# Antibody substitutions against a Citrus histidine-containing phosphotransfer protein

Target sequence: MEALRQQISAMRQSFFDEDILDTHIFQLEQVEHISDPSLFEDFVNVYLRDSTKTLAIIEEEIANNPVNYMDLDKYFHQLKSSSNCIGANKVVNEAKKAIELCKEENLEAAKASFEKMKVEHTTLKTKLQAYLEVK

Starting antibody Fv: VH: EVQLQQSGAELVRPGASVKLSCTASGFTSTFDLSHWVKQRPEQGLEWIGRIFMANGRTRYAPKFQDKATITADTSSNTAYLQLSSLTSEDTAVYYCTRGYDYFFAAFAYWGQGTTLTVSS VL: DIQMTQTTSSLSASLGDRVTISCRASQDIQGYLNWYQQKPDGTVKLLIYYADNLQSGVPSRFSGSGSGTDYSLTISNLEQEDIATYFCQQGFGLPLTFGGGTKVEIK

This is the structural model for those sequences.
């Protein structure tokens, strides 16, 4: 019991220490057992599901010849908005870069930003899924 | 800003079912919750349940577990309340709400209410 | 289930009066207490959330206080438009529950 609580606290702290999430999402845990015990898990699962779908769409769109920059801009904005809601600042920052690069029609740089975005998202997803399993 | 528009008043016979609707405009969020609240004449408010719009997961008050079914259509931003095996006890005004503040379970936005009358 | 009790079902007051409406929970709800106004036409508005936070757009004459099991809504200067029924609601545990309401009328 005590060892598990220490593990959960350490995992939560690592999100902050690694700048992967801000504290916003974990406020849901404070009320999860009081008002709606499934809310934190539902919030996280919806984000991961929706963000994974959006990344898959971007993967297809960015490989088109020619690329539709309006569609890319739309999907980068969707990812930015949902990531901002959970406080995933590294994903948000890469989405901001990709949006600006799409406005400049700089495809090579946008592809590079997208690759880093996928790395940051994978890190976030892996850590959130591990966190949900321990809890 | 959010506006909630509920379907019109219903007059139904005992034993029937009814499906009430609530459409939100002006605000869309990946993380929307939609709640339903019952108010009988001269009585207080009763929480029926809620739906997480994005995944359709529901929670119900135990009293309504076998009476109510809450569903959603995310493409139209509409939530539904279906009430089955209607009796006079189901005569009430039904409100839909959106809880803008997830942390406090506060109902920031309310529909106009739908009056349901169950009469033989 | 957490029972919410508003012992005063109706009250009469004069314009300009300070009006206090009480709400009691059957257990400690740790400040997770919200207040609503229902006008005679059925319109419902959130006034106060988390015991003492004023909802955006609500006049500053409304205030909330309390902790534990005992909570209050205060109208510091009663106006004609404040004729309504006021409900408390706990957000501490499921099922969410409401008080029975307090109807405010002008003398």
């Amino acid at each position: 019991m005590e060892a598990l609580r220490q593990q959960i606290s350490a995992m939560r702290q690592s999100f902050f220490d690694e700048d992967i999430l801000d504290t916003h999402i974990f406020q849901l845990e404070q009320v999860e057992h009081i008002s709606d015990p499934s809310l934190f898990e539902d919030f996280v699962n919806v984000y991961l599901r929706d963000s994974t779908k959006t990344l898959a769409i971007i993967e297809e769109e960015i490989a088109n010849n020619p690329v539709n920059y309006m569609d890319l801009d739309k999907y980068f904005h969707q990812l930015k908005s949902s990531s901002n809601c959970i406080g995933a600042n590294k994903v948000v920052n890469e989405a901001k870069k990709a949006i600006e690069l799409c406005k400049e029609e700089n495809l090579e740089a946008a592809k590079a930003s997208f690759e880093k975005m996928k790395v940051e998202h994978t890190t976030l997803k892996t850590k959130l899924q591990a966190y949900l399993e321990v809890k | 800003e959010v506006q909630l528009q509920q379907s019109g008043a219903e007059l139904v016979r005992p034993g029937a079912s009814v499906k009430l609707s609530c459409t939100a405009s002006g605000f869309t969020s990946t993380f929307d919750l939609s709640h339903w609240v019952k108010q009988r004449p001269e009585q207080g408010l009763e929480w029926i349940g809620r739906i997480f719009m994005a995944n359709g997961r529901t929670r119900y008050a135990p009293k309504f577990q076998d009476k109510a079914t809450i569903t959603a259509d995310t493409s139209s931003n509409t939530a539904y309340l279906q009430l089955s095996s209607l009796t006079s006890e189901d005569t009430a005004v039904y409100y839909c709400t959106r809880g803008y503040d997830y942390f406090f379970a506060a109902f920031a936005y309310w529909g106009q209410g739908t009056t349901l009358t169950v009469s033989s | 289930d957490i029972q919410m009790t508003q012992t005063t079902s109706s009250l009469s007051a004069s314009l300009g009066d300070r009006v206090t409406i009480s709400c009691r929970a059957s257990q400690d709800i740790q400040g997770y207490l919200n207040w609503y106004q229902q006008k005679p036409d059925g319109t419902v508005k959130l006034l106060i959330y988390y015991a003492d936070n004023l909802q955006s757009g609500v006049p500053s004459r409304f205030s909330g206080s309390g902790s534990g099991t005992d909570y209050s809504l205060t109208i510091s200067n009663l106006e004609q438009e404040d004729i309504a029924t006021y409900f408390c609601q706990q957000g501490f545990g499921l099922p969410l529950t409401f008080g029975g309401g307090t109807k405010v009328e002008i003398k």

Antibody residues are marked HC (heavy chain) or LC (light chain) and numbered sequentially along each chain. Residues without a prefix belong to the target, a histidine-containing phosphotransfer protein from Citrus. All structures and binding outcomes here were predicted by computer, not measured.

The site was largely helical, with a hydrophobic patch that included Leu28, Phe43, Val46 and Tyr47. In the starting design, aromatic side chains from all three HC complementarity-determining regions (CDRs) covered this patch, while CDR-H2 arginines paired with the nearby Asp36 and Asp42. The light chain touched Val31, Ile34 and Ser35. Each design was built on the running best, initially the starting Fv, and compared with it.

## Design 1: LC Phe92Glu and LC Leu94Lys

LC Phe92Glu with LC Leu94Lys scored below the running best. In CDR-L3, the phenylalanine had rested against Ile34 and the leucine against Ser35, and the variant could not be placed reliably on the target. Two charged side chains may have been poor replacements for these nonpolar ones, since burying a charge means stripping away its water.

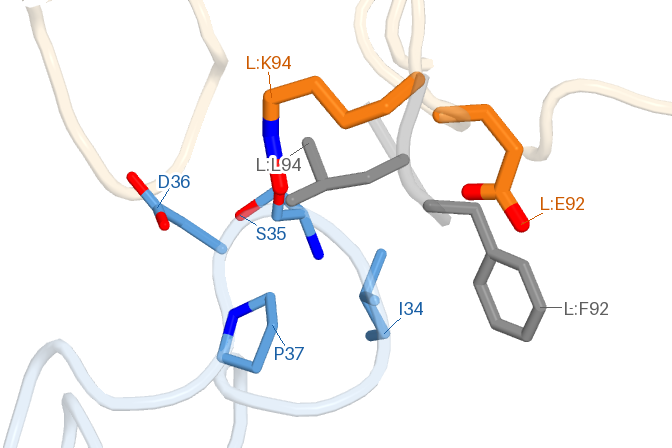
LC Phe92Glu and LC Leu94Lys are shown near target Ile34 and Ser35, with old side chains gray, new ones orange and target residues blue. The close-ups each come from a single predicted structure, whose polar contacts are dashed; the text goes by what most predictions agree on, which may be fewer bonds.

## Design 2: HC Arg50His and HC Arg59Asp

Combining HC Arg50His and HC Arg59Asp also gave a score below the running best. Both CDR-H2 arginines had formed salt bridges with Asp36, in a target loop. The variant's binding mode was uncertain, but the chemistry suggested a cause: histidine is shorter and mostly neutral, and aspartate would repel Asp36.

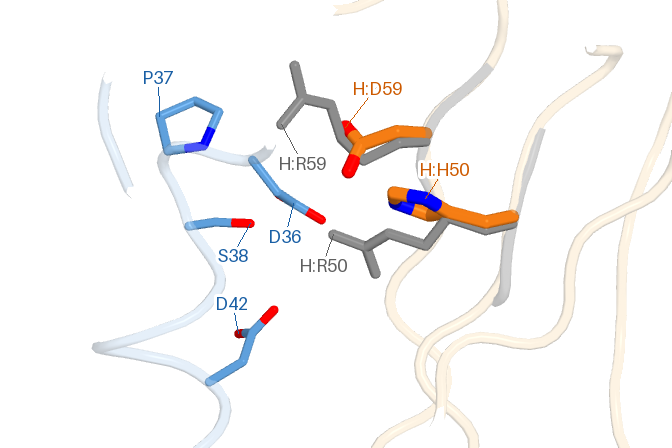
HC Arg50His and HC Arg59Asp are overlaid on the earlier design's pose, near target Asp36, Ser38 and Asp42.

## Design 3: HC Arg50Asn

HC Arg50Asn alone scored below the running best. The arginine had paired with Asp36, and no dependable placement emerged without it, even with HC Arg59 intact. Asparagine can form hydrogen bonds but lacks arginine's reach and charge, which this position probably needed.

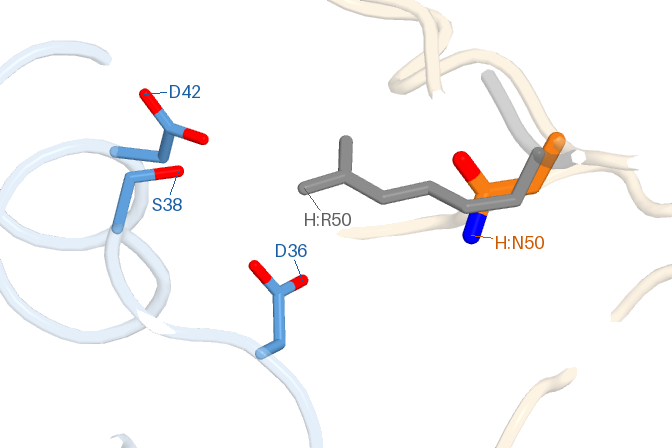
HC Arg50Asn is shown with target Asp36, Ser38 and Asp42.

## Design 4: HC Phe31Leu and HC Phe103Pro

With HC Phe31Leu and HC Phe103Pro, the design scored above the running best, and both were carried forward. In CDR-H1, the phenylalanine had contacted Phe43, Tyr47, Cys85 and Ile86, whereas the leucine lay against Val46 and Cys85. In CDR-H3, proline kept its predecessor's contacts with Gln27 and Leu28 but lost His24.

A shorter list of contacts thus accompanied a better prediction. Leucine may have fitted the helical surface more easily, or proline may have steadied the loop, but the pair could not separate these possibilities.

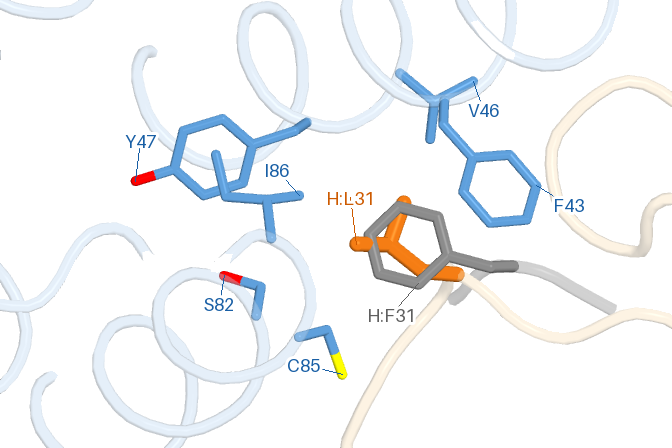
HC Phe31Leu is shown among target Phe43, Val46, Tyr47, Cys85 and Ile86.

## Design 5: HC Ser29Thr and HC Phe52Ile

The pairing of HC Ser29Thr and HC Phe52Ile scored below the running best. The CDR-H1 serine had only grazed Ser81 and Cys85, while the CDR-H2 phenylalanine had spanned Asp42, Phe43 and Val46. The variant's position on the target was unresolved. Losing the broad ring seemed the likelier cause, as isoleucine is hydrophobic but covers less surface.

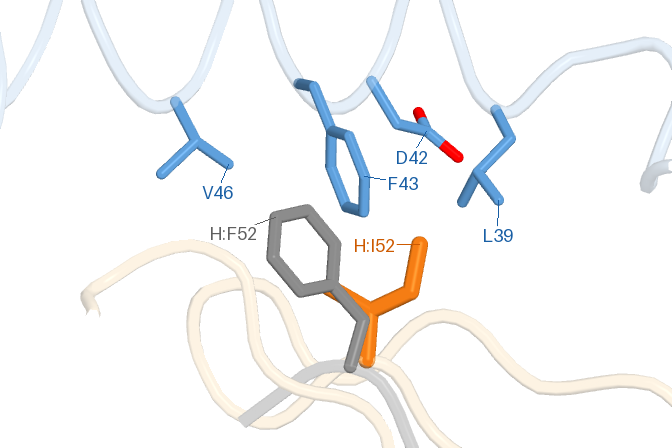
HC Phe52Ile is shown beside target Leu39, Asp42, Phe43 and Val46.

## Design 6: HC Ser29Thr, HC Tyr102Ile and HC Phe104Tyr

Together, HC Ser29Thr, HC Tyr102Ile and HC Phe104Tyr scored above the running best, and all three were kept. The threonine settled against Ser81 and Ser82. In CDR-H3, HC Tyr102 had touched Phe43 and Cys85 and hydrogen-bonded to the Cys85 backbone, whereas the isoleucine nestled among His24, Ile25, Leu28 and Phe43, mostly nonpolar neighbors suited to an aliphatic side chain. HC Phe104 had leaned on Gln27, and its tyrosine replacement hydrogen-bonded to His24.

Elsewhere, HC Leu31 reached Ser82 and HC Pro103 reached His24, while the CDR-L3 contacts with Ile34 and Ser35 disappeared. No single substitution could be credited, although the tolerance of HC Thr29 here cast further suspicion on HC Phe52Ile in design 5.

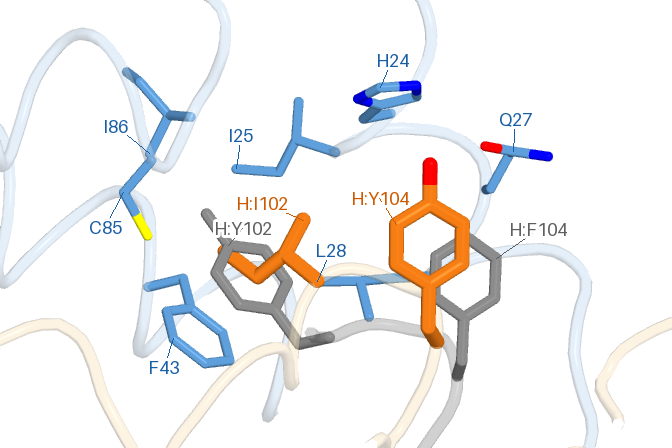
HC Tyr102Ile and HC Phe104Tyr are shown with target His24, Ile25, Gln27, Leu28, Phe43 and Cys85.

## Design 7: HC Thr30Ser

HC Thr30Ser scored about level with the running best and was not adopted. Like the threonine, the serine in CDR-H1 hydrogen-bonded to Asp50, and it also nestled against that residue. The CDR-L3 contacts returned, while HC Thr28 lost a hydrogen bond to Ser81. The shared hydroxyl appeared to matter more than threonine's methyl group.

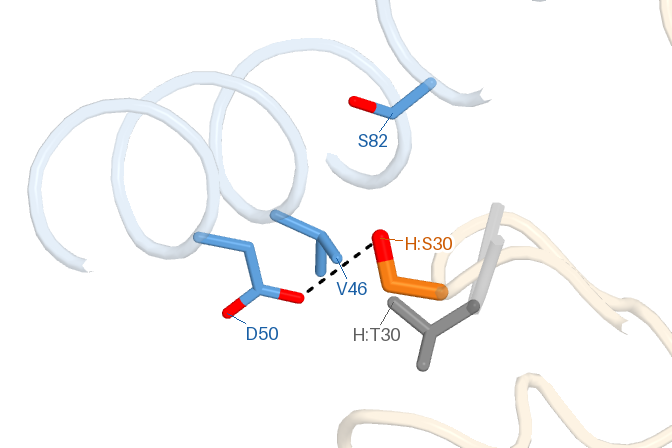
HC Thr30Ser is shown near target Val46, Asp50 and Ser82.

## Design 8: HC Ile102Phe and LC Gly93Ser

A design carrying HC Ile102Phe and LC Gly93Ser scored below the running best. The phenylalanine retained His24, Leu28 and Phe43 but missed Ile25, and HC Thr29 lost Ser81. In CDR-L3, position 93 went from brushing Glu32 and His33 to brushing Ile34 and Ser35, and its neighbors regained their contacts there. The ring may have fitted less snugly than isoleucine, though losing glycine's flexibility could also have contributed.

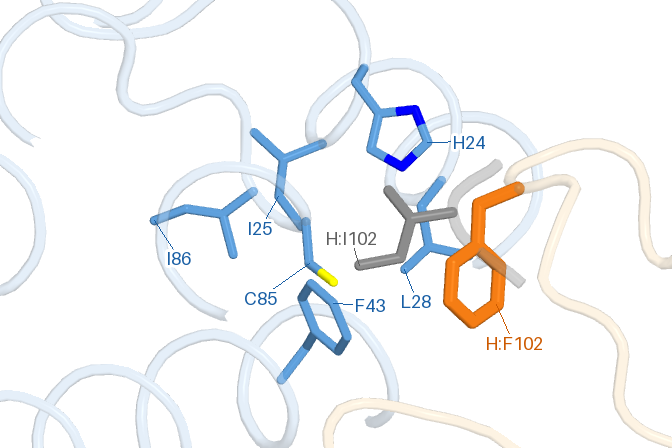
HC Ile102Phe is shown among target His24, Ile25, Leu28 and Phe43.

## Design 9: HC Phe52His and LC Tyr50His

HC Phe52His plus LC Tyr50His scored far below the running best. The phenylalanine had covered Asp42, Phe43 and Val46, while the CDR-L2 tyrosine had scarcely reached Gln27. No trustworthy arrangement was predicted for the variant. The HC substitution was the stronger suspect, since histidine's smaller, polar ring is a poor match for Phe43 and Val46.

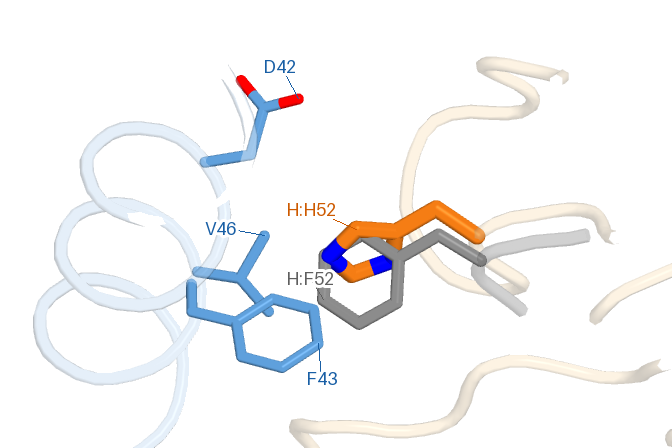
HC Phe52His is shown beside target Asp42, Phe43 and Val46.

## Design 10: HC Phe52Lys, HC Arg57Asn and HC Asp101Tyr

The score for HC Phe52Lys, HC Arg57Asn and HC Asp101Tyr fell far below the running best, and the pose was uncertain. The substitutions removed the ring over Phe43 and Val46 and the arginine paired with Asp42. They also enlarged a CDR-H3 residue that had only skimmed Leu28, His33 and Phe43. Lost hydrophobic cover, a lost salt bridge or crowding could each have been responsible.

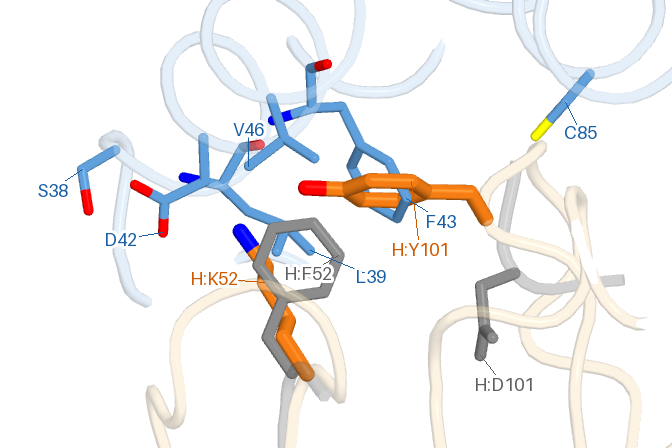
HC Phe52Lys and HC Asp101Tyr are overlaid on the earlier design's pose, near target Leu39, Asp42, Phe43 and Val46.

## Design 11: HC Leu31Ala, LC Phe92Trp and LC Leu96Pro

HC Leu31Ala, LC Phe92Trp and LC Leu96Pro produced a design that scored far below the running best. By this stage HC Leu31 contacted Phe43, Val46, Tyr47, Ser82 and Cys85, but alanine reached only Phe43 and Val46. The tryptophan kept Val31 and added Ile34, without the backbone hydrogen bonds that LC Phe92 had made to Glu32 and His33. The proline lost a faint contact with His33.

The antibody also shifted on the target. Alanine probably left the hydrophobic patch underfilled, although a reshaped CDR-L3 may have shared the blame.

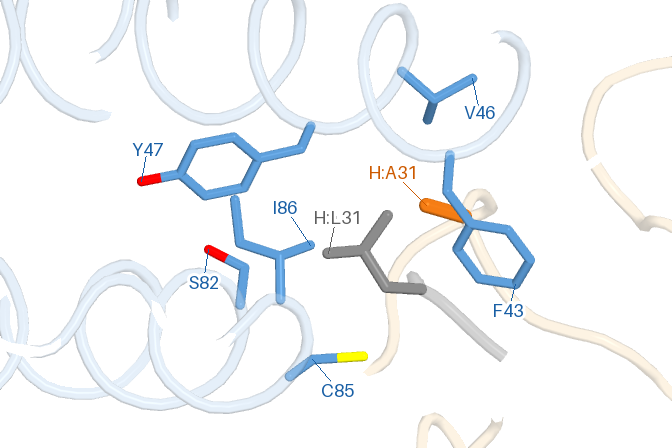
HC Leu31Ala is shown among target Phe43, Val46, Tyr47, Ser82 and Cys85.

## Design 12: HC Leu31Phe

Restoring the original residue with HC Leu31Phe scored below the running best. The ring contacted Phe43, Cys85 and Ile86, giving up Val46, Tyr47 and Ser82. The pose moved, and although LC Leu94 regained Ser35, HC Thr28 lost its hydrogen bond to Ser81 and HC Thr29 left Ser81 and Ser82. This isolated substitution showed that leucine was favored in this background, perhaps because the rigid ring was harder to accommodate.

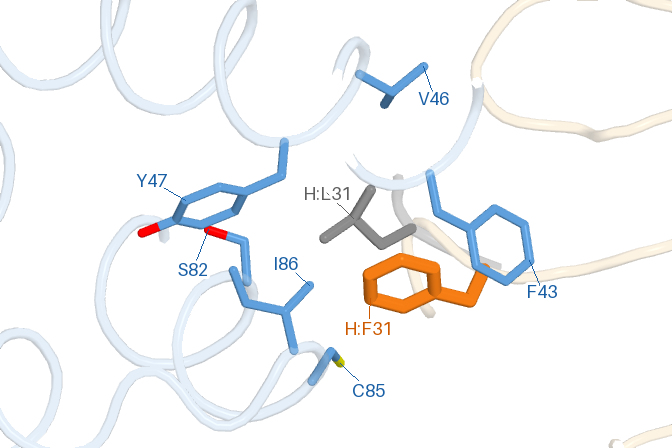
HC Leu31Phe is shown with target Phe43, Val46, Tyr47, Ser82, Cys85 and Ile86.

## Design 13: HC Tyr104Arg and LC Leu96Gln

HC Tyr104Arg with LC Leu96Gln scored roughly the same as the running best, and neither was kept. The arginine only brushed His24 and Gln27, giving up the tyrosine's hydrogen bond, and the glutamine made no stable contact. HC Thr30 lost its bond to Asp50, while LC Tyr32 gained hydrogen bonds to Gln30 and the Gln27 backbone. The gains and losses may have balanced, and the bond to His24 appeared dispensable.

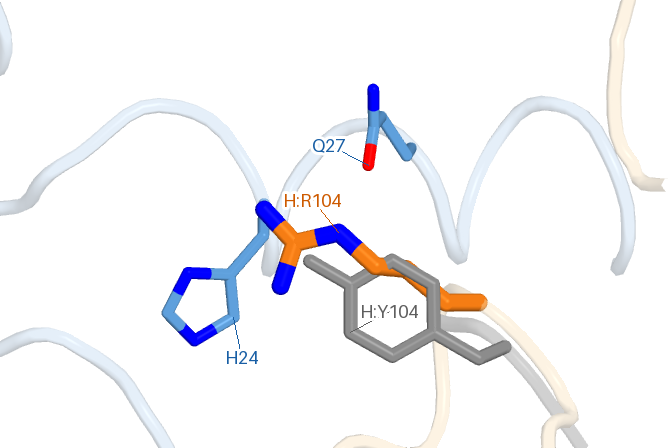
HC Tyr104Arg is shown near target His24 and Gln27.

## Design 14: HC Ala54Gly

HC Ala54Gly scored above the running best and was carried forward. The CDR-H2 alanine had rested on Val46. With glycine, the backbone hydrogen-bonded to Arg49, and neighboring HC Asn55 took up contact with Val46. Removing the methyl group probably let the loop approach or bend enough to form the new bond while keeping Val46 covered.

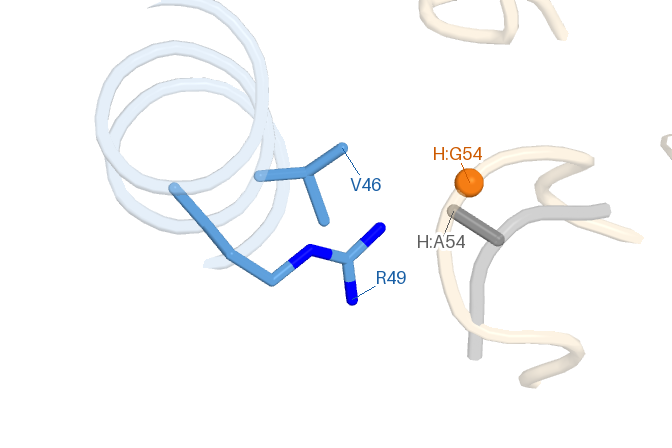
HC Ala54Gly is shown beside target Val46 and Arg49.

## Design 15: HC Thr30Ile, HC Phe52Arg and LC Leu94Tyr

Introducing HC Thr30Ile, HC Phe52Arg and LC Leu94Tyr sent the score far below the running best, with no convincing placement of the antibody. Isoleucine removed the hydroxyl that had bonded to Asp50, arginine brought charge to the position covering Phe43 and Val46, and tyrosine added bulk where leucine had lightly touched Ser35 and Asp36. Either HC substitution offered a plausible explanation, but none of the three was isolated.

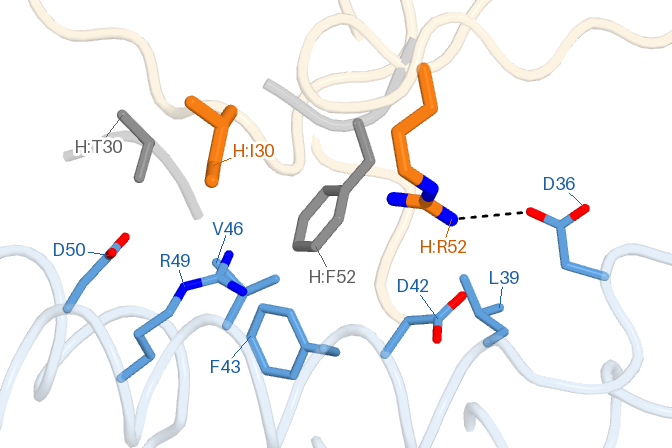
HC Thr30Ile and HC Phe52Arg are shown with target Asp42, Phe43, Val46, Arg49 and Asp50.

## Design 16: HC Ala105Gly

HC Ala105Gly left the score essentially level with the running best and was set aside. Neither residue at this CDR-H3 position made lasting contact with the target. HC Tyr100 gained Cys85 while HC Ile102 lost Leu28 and Phe43, suggesting a loop adjustment with no net benefit.

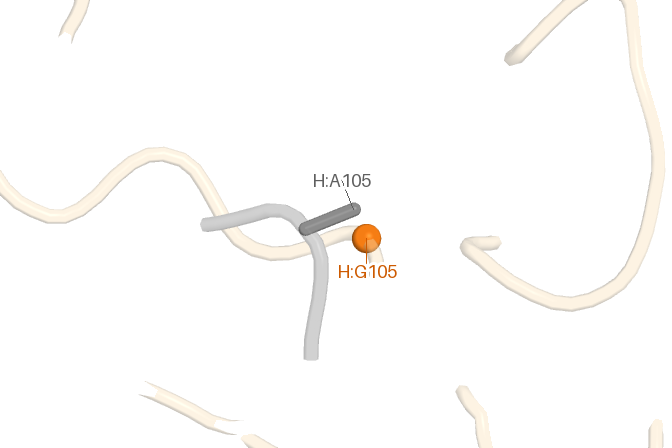
HC Ala105Gly is shown with no target residue close enough to be drawn.

## Design 17: HC Leu31Phe and HC Arg57Tyr

HC Leu31Phe combined with HC Arg57Tyr scored far below the running best. This time the phenylalanine kept all of leucine's partners, so lost contacts at that position did not explain the result. The tyrosine, however, only grazed Asp42, where arginine had made close contact and a salt bridge. That loss probably added to the cost of phenylalanine seen in design 12.

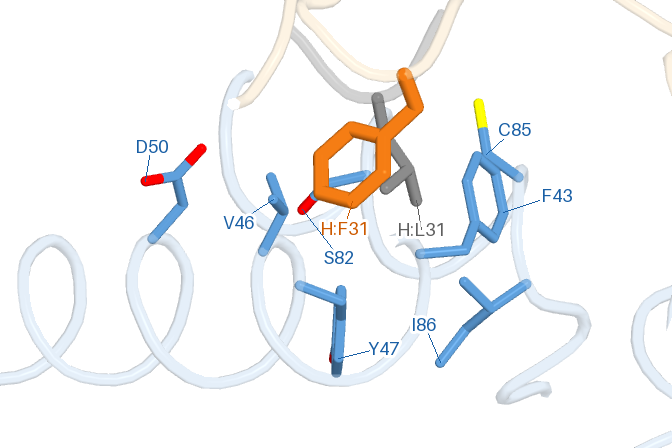
HC Leu31Phe is shown among target Phe43, Val46, Tyr47, Ser82 and Cys85.

## The overall best design

Design 14 was the overall best and scored far above the starting Fv, although its predicted interface was only moderately certain. It carried HC Ser29Thr, HC Phe31Leu, HC Ala54Gly, HC Tyr102Ile, HC Phe103Pro and HC Phe104Tyr, with the light chain unchanged.

Final Fv sequence: VH: EVQLQQSGAELVRPGASVKLSCTASGFTTTLDLSHWVKQRPEQGLEWIGRIFMGNGRTRYAPKFQDKATITADTSSNTAYLQLSSLTSEDTAVYYCTRGYDIPYAAFAYWGQGTTLTVSS VL: DIQMTQTTSSLSASLGDRVTISCRASQDIQGYLNWYQQKPDGTVKLLIYYADNLQSGVPSRFSGSGSGTDYSLTISNLEQEDIATYFCQQGFGLPLTFGGGTKVEIK

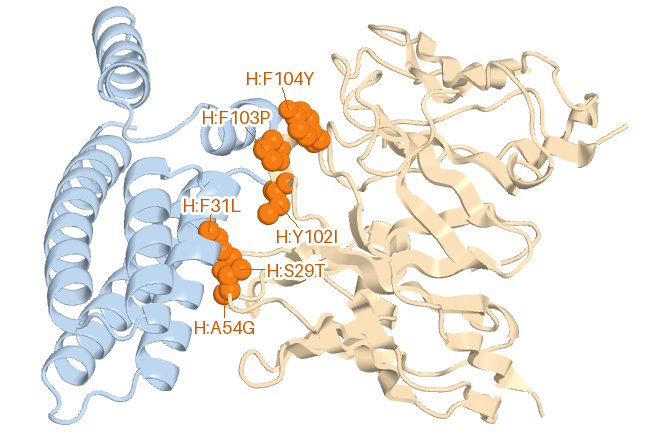
The whole final complex is shown with the target pale blue, the antibody pale orange and side chains differing from the start as orange spheres.

## What this target wanted from a binder

The predictions favored well-fitted hydrophobic side chains around Phe43. Leucine was preferred to phenylalanine at HC 31, and the best design placed HC Ile102 against Leu28 and Phe43, with HC Leu33 on Leu39 and Phe43. HC Phe52 appeared to need its nonpolar ring: every design replacing it lost ground, though each carried other substitutions.

Around this core, the predictions favored arginines at HC 50 and HC 59 for Asp36 and at HC 57 for Asp42, with only HC 50 tested alone. A small hydroxyl side chain suited HC 30 opposite Asp50, and glycine suited HC 54 beside Arg49. HC Thr28 and HC Thr29 met Ser81 and Ser82, HC Pro103 met Gln27, and LC Tyr32 covered Val31. HC 104 and HC 105 seemed more permissive.

The predictions argued against removing the CDR-H2 arginines, replacing HC Phe52, making HC 31 very small or aromatic, and putting charges at both LC 92 and LC 94.